Designing a minibinder for an HTH marR-type domain-containing protein from Actinomycetota

Target sequence: MLTKTPKKDPVASLRSDAGLASALRVSLARLNRRLRRQAAGHSLTPTQLATLAAVERHSGITPGELAELEKVQPPSMTRVIAGLEERELVSRTPHPTDRRQVTVSVTEQGSTLLKEERRRKEAWLTQRLKELTAEERAVLRQAAPILEKLSRI

Starting binder sequence: DIKELLEEEIEDLKDDIKELIKAIKKLLKDGDPKSKEKIEKYAEWIKLDIKELADVIELYAEAQ

Predicted starting complex, target first:
């Protein structure tokens, strides 16, 4: 059997699932970097900011659960939470059923900081969207829920 | 393109290292607690920049 292996074509690569996945990986990485850099104007480390956001999303979360969620070691998470508490962005309260544990919650100051971070990222992205055609924005409107679906699979 | 992403990541890393060095010099000069916060912040950014750079290098190698 004589067959020729076709040369890889960049346009044809985008039409395959593997090619689409590669293109999305690069594009999403670049966009995420730009969004993160918009938030970097504050005094928090990336880990502190991510932890604060996780505390806001997860009512009644413990430091052990936070460490698991953020993929950091428990002693590191204890230090992160302490830094956030010193800045009055989170508070600790005794766990309702296990006195050896605490729960972590966001303060009003912490919530305000997260709201400002979302505002900065959204403002930057909104300006980038204005540089697109109406057709391109329509495609993105359809893509947004699909990307959300991909993030949960 | 991947080369452009690589160059952007290198520039971010250079900027973060520059800020880290600046904060260290400030701490040594006058012991300001704000300098310690900046050192921790930029050290963590550098870790992320290096991790992301490694990921981009892997993407580049896969595309070859």
């Amino acid at each position: 059997m004589l067959t020729k292996t076709p040369k890889k074509d960049p346009v044809a690569s985008l039409r395959s699932d593997a090619g689409l996945a590669s293109a999305l990986r690069v594009s999403l990485a670049r966009l995420n970097r730009r969004l993160r850099r918009q938030a970097a104007g504050h005094s928090l480390t990336p880990t502190q900011l991510a932890t604060l956001a996780a505390v806001e999303r997860h009512s009644g979360i413990t430091p052990g659960e936070l460490a698991e969620l953020e993929k950091v070691q428990p002693p590191s998470m204890t230090r992160v939470i302490a830094g956030l508490e010193e800045r009055e962005l989170v508070s600790r309260t005794p766990h309702p059923t296990d006195r050896r544990q605490v729960t972590v919650s966001v303060t009003e100051q912490g919530s305000t900081l997260l709201k400002e971070e979302r505002r900065r990222k959204e403002a930057w992205l909104t300006q980038r969207l204005k540089e697109l055609t109406a057709e391109e924005r329509a495609v993105l409107r359809q893509a947004a829920p699909i990307l959300e679906k991909l993030s949960r699979i | 393109d991947i080369k452009e992403l690589l160059e952007e990541e290198i520039e971010d890393l250079k900027d973060d290292i520059k800020e880290l060095i600046k904060a260290i010099k400030k701490l040594l000069k006058d012991g300001d607690p704000k300098s310690k916060e900046k050192i921790e912040k930029y050290a963590e950014w550098i870790k992320l920049d290096i991790k992301e750079l490694a990921d981009v290098i892997e993407l580049y190698a896969e595309a070859q």

All structures and outcomes here are computed predictions, unverified by experiment.

1. With tryptophan in place of the binder's Leu5, which rests against the target's Arg30, does predicted binding go up, go down or stay flat? It stays flat. The ring also reaches the target's Val26 and Ala29, but small contacts elsewhere lapse, perhaps cancelling the gain. The starting design stays.

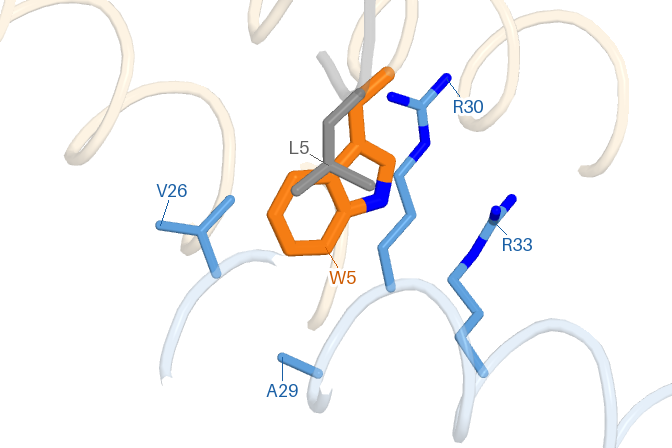
Tryptophan in place of Leu5 (old side chain gray, new orange), beside the target's Val26, Ala29, Arg30 and Arg33 (blue). Each close-up shows one of several predicted models, with close polar atoms joined by dashes; the text follows the consensus of the predictions, so the two can differ.

2. This candidate has alanine in place of Glu37, arginine in place of both Lys41 and Asp49, and aspartate in place of the noncontacting Glu58. Glu37 and Asp49 pair with the target's Arg87 and Arg37, while Lys41 hydrogen-bonds to its backbone. Is this a step backward? Yes, predicted binding worsens, and no reliable pose emerges. Removing acids and adding positive charge probably suits this arginine-rich surface poorly.

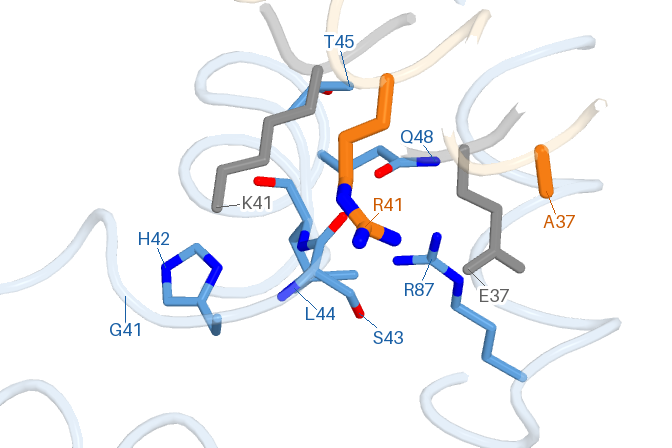
Arginine in place of Lys41 and alanine in place of Glu37, overlaid on the earlier pose near the target's Ser43 and Arg87.

3. Is tyrosine in place of both Glu37, which pairs with the target's Arg87, and Trp45, which lies against its Arg36, Arg37, Ala40 and Pro46, predicted to be enhancing, neutral or detrimental? Enhancing, and both mutations are kept. Tyr37 leans on Arg87, while Tyr45 still meets Pro46 and hydrogen-bonds to the backbone of Arg36. That bond may help, though the mutations are not separated here.

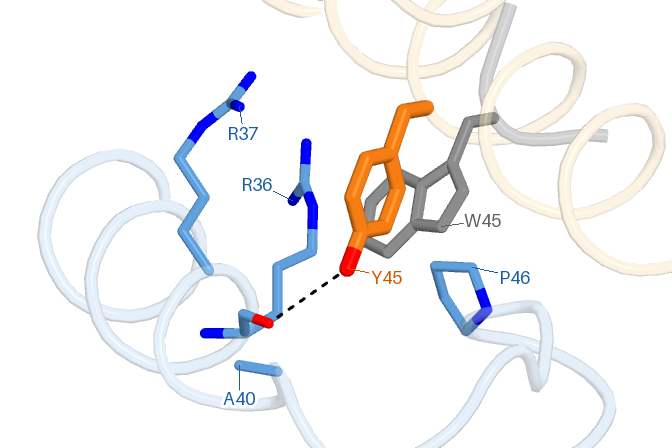
Tyrosine in place of Trp45, with the target's Arg36, Arg37, Ala40 and Pro46.

4. Glu9 forms a salt bridge with the target's Arg33, and Lys41 bonds to its Ala39 and His42 backbone. Where does predicted binding go with phenylalanine in place of Glu9 and isoleucine in place of Lys41? It stays flat. Phe9 touches Arg33 and Ile41 lines the target's His42 to Thr45 loop, so packing may merely offset the lost polar bonds. Neither is kept.

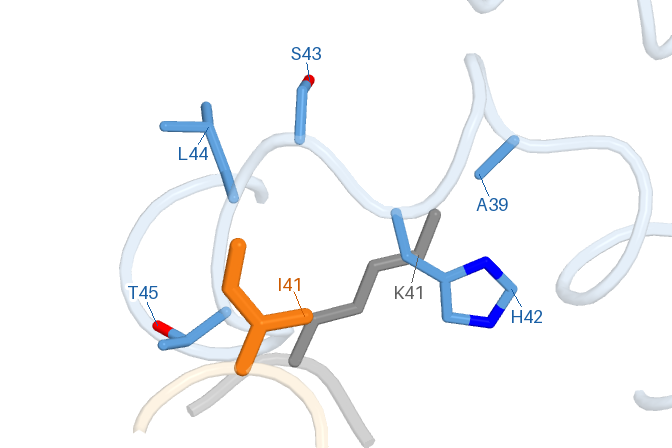
Isoleucine in place of Lys41, along the target's His42 to Thr45 loop.

5. Would tyrosine in place of Asp16, a partner of the target's Arg37, and valine in place of the noncontacting Gln64 set the binder back? No, the model has it standing still, and neither carries forward. The pose shifts and Tyr16 lies against the target's Arg33 and Arg37, apparently compensating for the salt bridge.

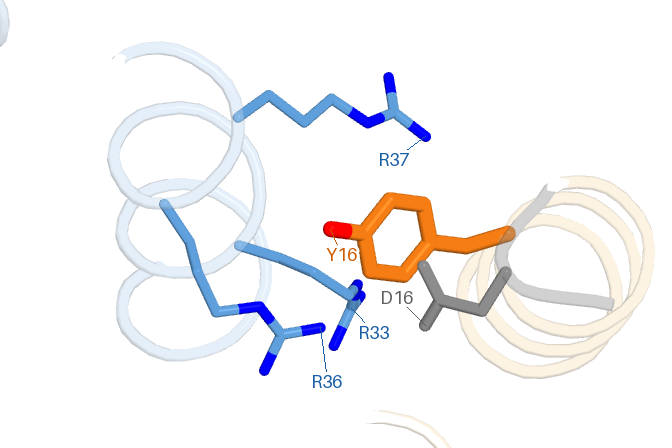
Tyrosine in place of Asp16 near the target's Arg33 and Arg37, with the old binder overlaid on the new pose.

6. How does aspartate in place of Leu5, which touches the target's Arg30, affect predicted affinity? The effect is neutral, so leucine stays. Asp5 gains a salt bridge with Arg30, but such a pair near the binder's tip may be too exposed to matter.

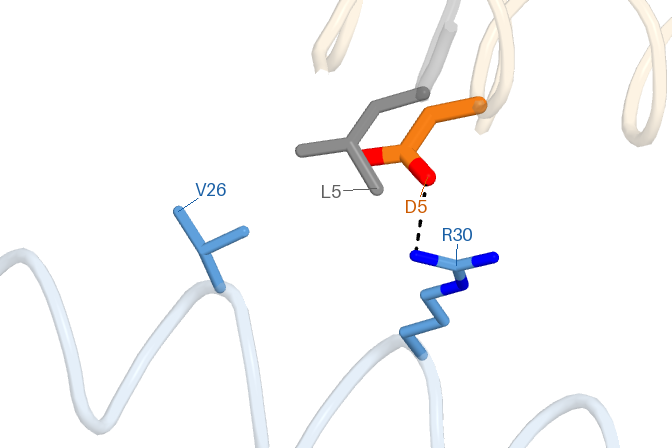
Aspartate in place of Leu5, near the target's Val26 and Arg30.

7. Does glycine in place of that same Leu5, next to the target's Arg30, move predicted binding up, down or neither? Neither, and leucine again stays. Gly5 only grazes the target. With bulky, acidic and absent side chains faring alike, this position probably contributes little.

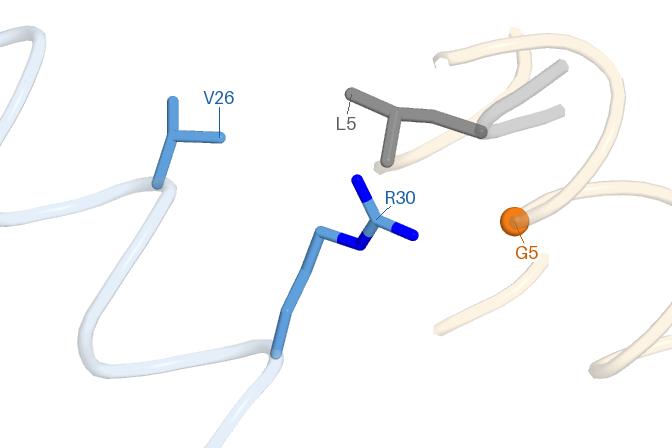
Glycine in place of Leu5, near the target's Val26 and Arg30.

8. Here histidine stands in place of Glu9, threonine in place of Asp12, glutamine in place of Leu48 and methionine in place of Leu59. Both acids pair with the target's Arg33, Leu48 meets its Arg36 and Pro46, and Leu59 brushes its Ser22 and Val26. Is ground lost? Yes, predicted binding worsens. Gln48 hydrogen-bonds to Arg36 and Met59 reaches the target's Arg25, but His9 and Thr12 contact Arg33 without salt bridges, a likely cost.

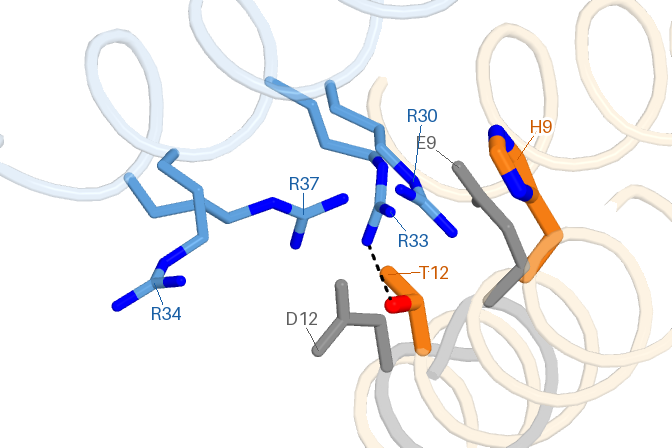
Threonine in place of Asp12 and histidine in place of Glu9, facing the target's Arg30, Arg33, Arg34 and Arg37.

9. Lys41 bonds to the target's Ala39 and His42 backbone and touches its Ser43 and Leu44. Is glutamine in place of Lys41 predicted to enhance affinity, harm it or leave it alone? To enhance it, giving a new best design so far. Gln41 keeps the packing and hydrogen-bonds to Leu44's backbone. An amide seems well suited to this loop, offering bonds that isoleucine cannot.

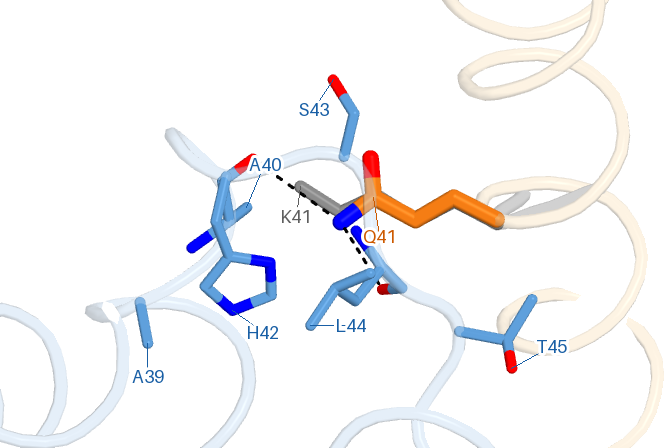
Glutamine in place of Lys41, beside the target's His42, Ser43 and Leu44.

10. Leu48 touches the target's Pro46, and Glu52 pairs with its Arg33 and Arg36. Which way does predicted binding go with glutamate in place of Leu48 and isoleucine in place of Glu52? Up, and both carry forward. Glu48 bridges the target's Arg36 and Arg37, while Ile52 settles against its Ala29, Arg30 and Arg33. Together they plausibly put charge by the arginine tips and nonpolar bulk against the helix.

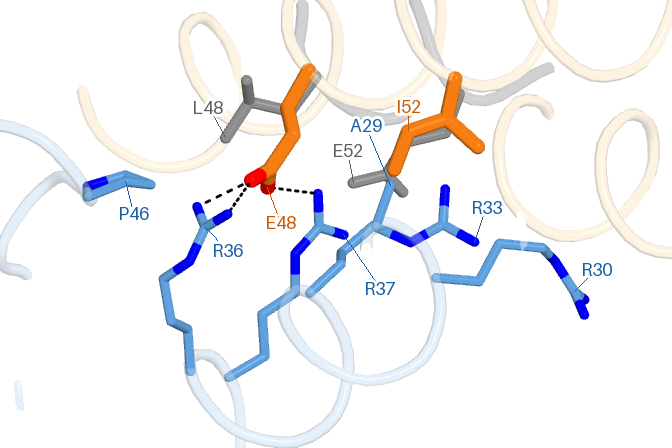
Isoleucine in place of Glu52 and glutamate in place of Leu48, facing the target's Ala29, Arg33, Arg36 and Arg37.

11. Would glutamate in place of Lys34, which has no lasting target contact, be a step backward? No, more like standing still in the prediction, so it is set aside. Glu34 hydrogen-bonds to the target's Ser43, probably too peripherally to count.

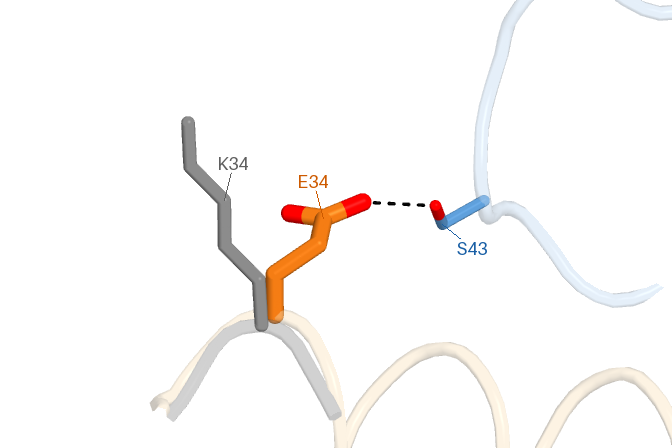
Glutamate in place of Lys34, near the target's Ser43.

12. What is the expected effect on affinity of glutamate in place of Tyr37, which leans on the target's Arg87? Neutral, and tyrosine stays. Glu37 pairs with Arg87 and bonds to the target's Ser43. Since either residue serves, the earlier gain from two tyrosines may owe more to Tyr45.

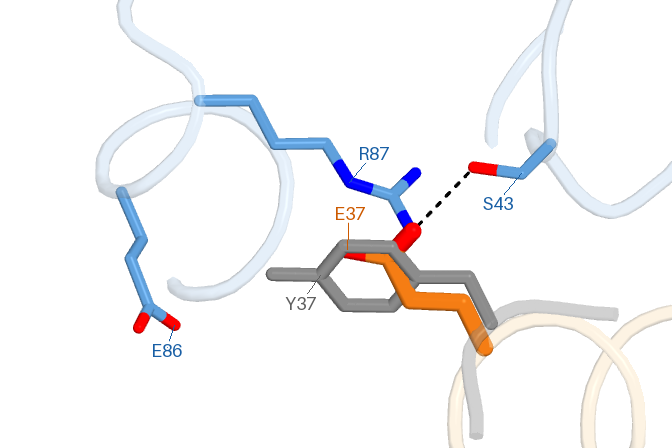
Glutamate in place of Tyr37, with the target's Ser43, Glu86 and Arg87.

13. Glu9 now bridges the target's Arg30 and Arg33, while Lys38 skims its Ser43. With lysine in place of Glu9 and asparagine in place of Lys38, is predicted binding up, down or flat? Sharply down, with no dependable pose. Repulsion between Lys9 and the arginines is the likeliest cause, though it is not isolated.

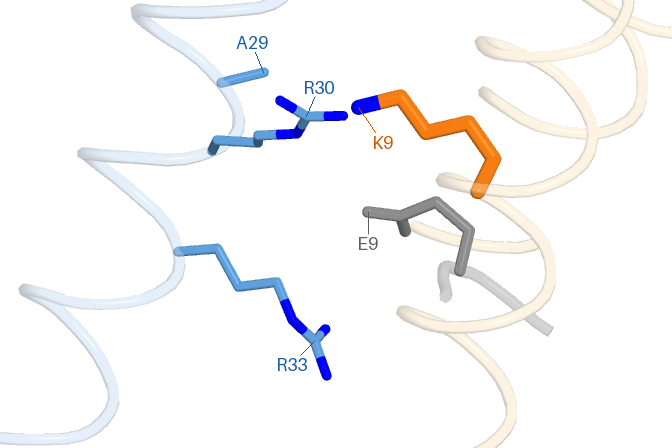
Lysine in place of Glu9, near the target's Ala29, Arg30 and Arg33.

14. This candidate puts alanine in place of Lys38, aspartate in place of Gln41, glutamine in place of Glu44 and tyrosine in place of Leu59. The old residues respectively skim the target's Ser43, bond to its His42 and Leu44 backbone, bond to its Thr45 and Thr47, and touch its Ser22 and Val26. Is that a setback? Yes, predicted binding worsens greatly. Ala38 loses touch and Tyr59 adds the target's Ala23, but Asp41 and Gln44 make none of the old hydrogen bonds, probably loosening the hold on the loop.

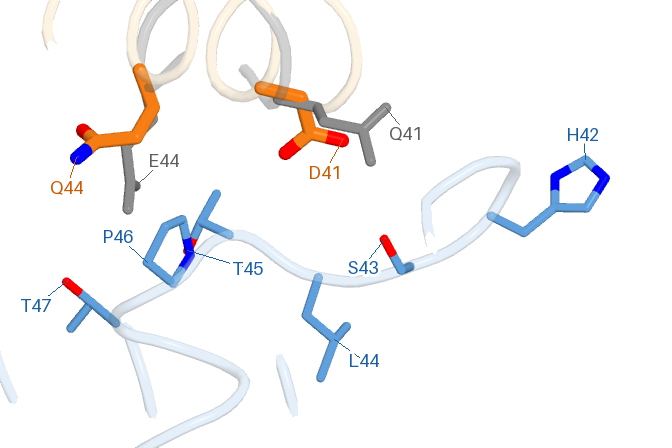
Aspartate in place of Gln41 and glutamine in place of Glu44, along the target's His42 to Thr47.

15. Tyr45 lies against the target's Arg37 and Pro46, with a backbone hydrogen bond to Arg37. Is arginine in place of Tyr45 predicted to be enhancing, neutral or detrimental? Strongly detrimental. Arg45 sits close to the like-charged Arg37 and leaves Pro46, while Gln41 and Glu44 lose bonds to the loop. Repulsion likely unsettles the neighborhood.

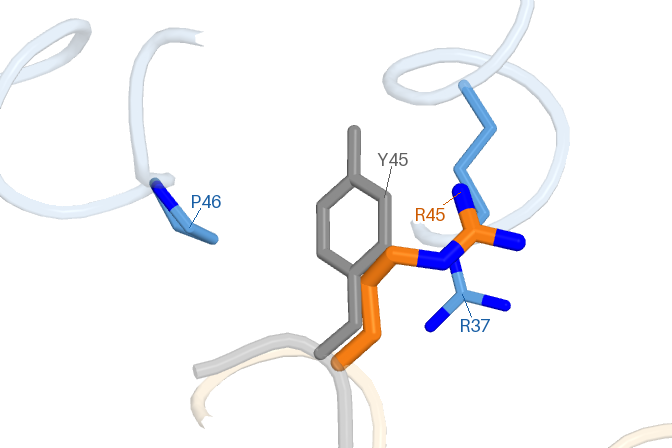
Arginine in place of Tyr45, with the target's Arg37 and Pro46.

16. Asp16 pairs with the target's Arg37, and Tyr37 rests on its Arg87. Does predicted binding rise, fall or hold with tyrosine in place of Asp16 and proline in place of Tyr37? It falls. Both still touch their partners, but the pose shifts, and Glu44 and Tyr45 lose contacts. Tyr16 was tolerated earlier, so helix distortion by proline is a reasonable suspect.

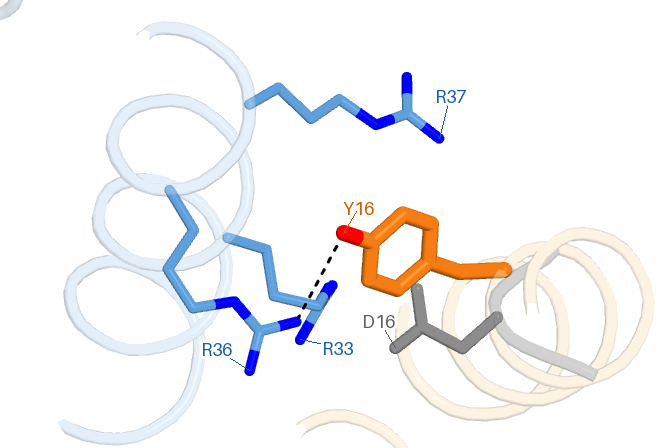
Tyrosine in place of Asp16 near the target's Arg33, Arg36 and Arg37, with the old binder overlaid on the new pose.

17. Consider alanine in place of the loop-bonding Gln41, and glutamate in place of Tyr37, Asp55 and Leu59, which meet the target's Arg87, Arg25, and Ser22 and Val26 respectively. Would the binder slip backward? Yes, a long way in the prediction. Glu37 and Glu55 pair with those arginines, but Ala41 and Glu59 scarcely reach the target. Glu37 alone was neutral, so lost loop bonds and nonpolar packing probably matter most.

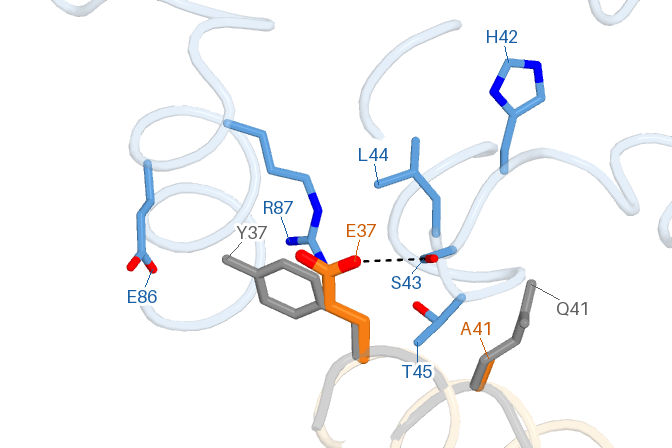
Alanine in place of Gln41 and glutamate in place of Tyr37, near the target's His42 to Thr45 loop and Arg87.

18. Glu44 bonds to the target's Thr45 and Thr47, Asp49 pairs with its Arg33 and Arg37, and Lys38 and Glu62 brush its Ser43 and Ser22. What happens to predicted affinity with serine in place of Lys38, asparagine in place of Glu44, glutamate in place of Asp49 and glutamine in place of Glu62? It suffers badly, and the pose becomes uncertain. The shorter, uncharged Asn44 may miss the threonines, though any of these mutations could contribute.

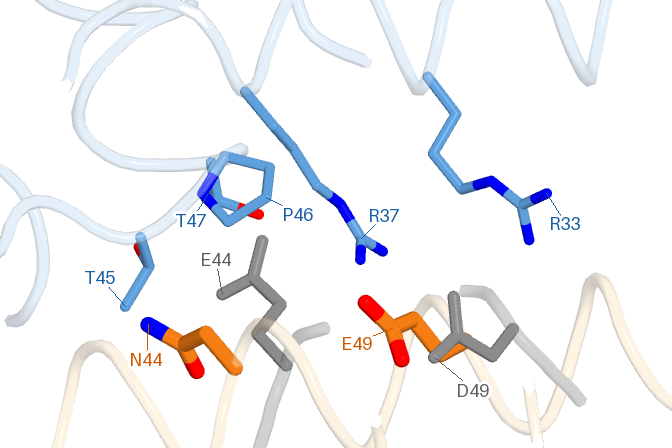
Asparagine in place of Glu44 and glutamate in place of Asp49, overlaid on the earlier pose near the target's Arg33, Arg37, Thr45 and Thr47.

19. Asp12 pairs with the target's Arg33, whereas Glu19, Pro33 and Lys34 make no lasting contact. With glutamate in place of both Asp12 and Lys34, and lysine in place of both Glu19 and Pro33, is predicted binding up, down or flat? Up, and all are kept. The longer Glu12 lies along Arg33 and pairs with the target's Arg37, which may help. Glu34 bonds to the target's Ser43 but was neutral alone, Lys33 grazes its Glu86, and Lys19 stays clear. The contacts do not settle the credit.

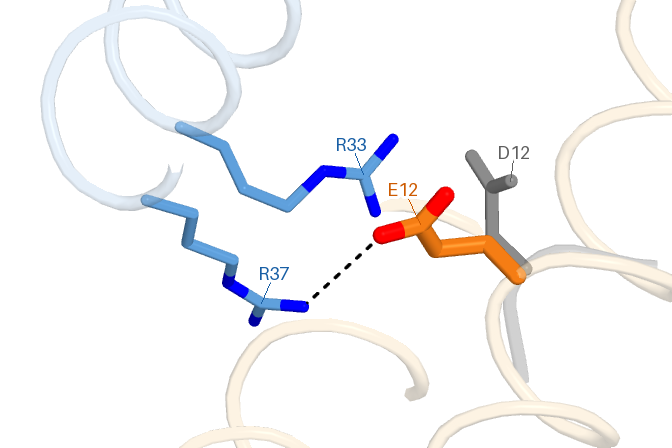
Glutamate in place of Asp12, with the target's Arg33 and Arg37.

That candidate is the best overall, with a confidently modelled interface and far better predicted binding than the starting design.

Final binder sequence: DIKELLEEEIEELKDDIKKLIKAIKKLLKDGDKESKYKIEQYAEYIKEDIKILADVIELYAEAQ

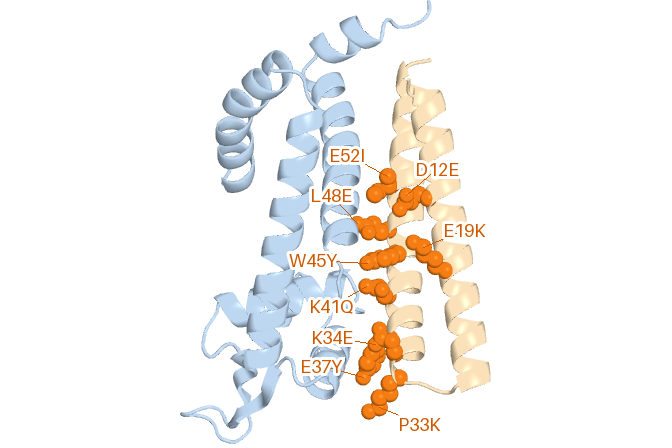
The final complex, with the target pale blue, the binder pale orange and side chains that differ from the start as orange spheres.

The predictions favor an acidic face toward the target's Arg30, Arg33, Arg36 and Arg37, supplied by the binder's Glu8, Glu9, Glu12, Asp16, Glu48 and Asp49, with Asp55 and Glu58 meeting the target's Arg25. At the target's His42 to Thr47 stretch, they favor hydrogen-bonding side chains with enough reach, namely the binder's Gln41 and Glu44. They also favor a ring at binder position 45 against the target's Pro46, and nonpolar side chains at 52 and 59 against its Ala29 and Val26. Binder position 5 is permissive, and 37 accepts tyrosine or glutamate. The clearest thing to avoid is positive charge at binder position 45. Candidates with several mutations also argue against positive charge at 9 and 49, short side chains at 41, loss of the acid at 44 and proline at 37.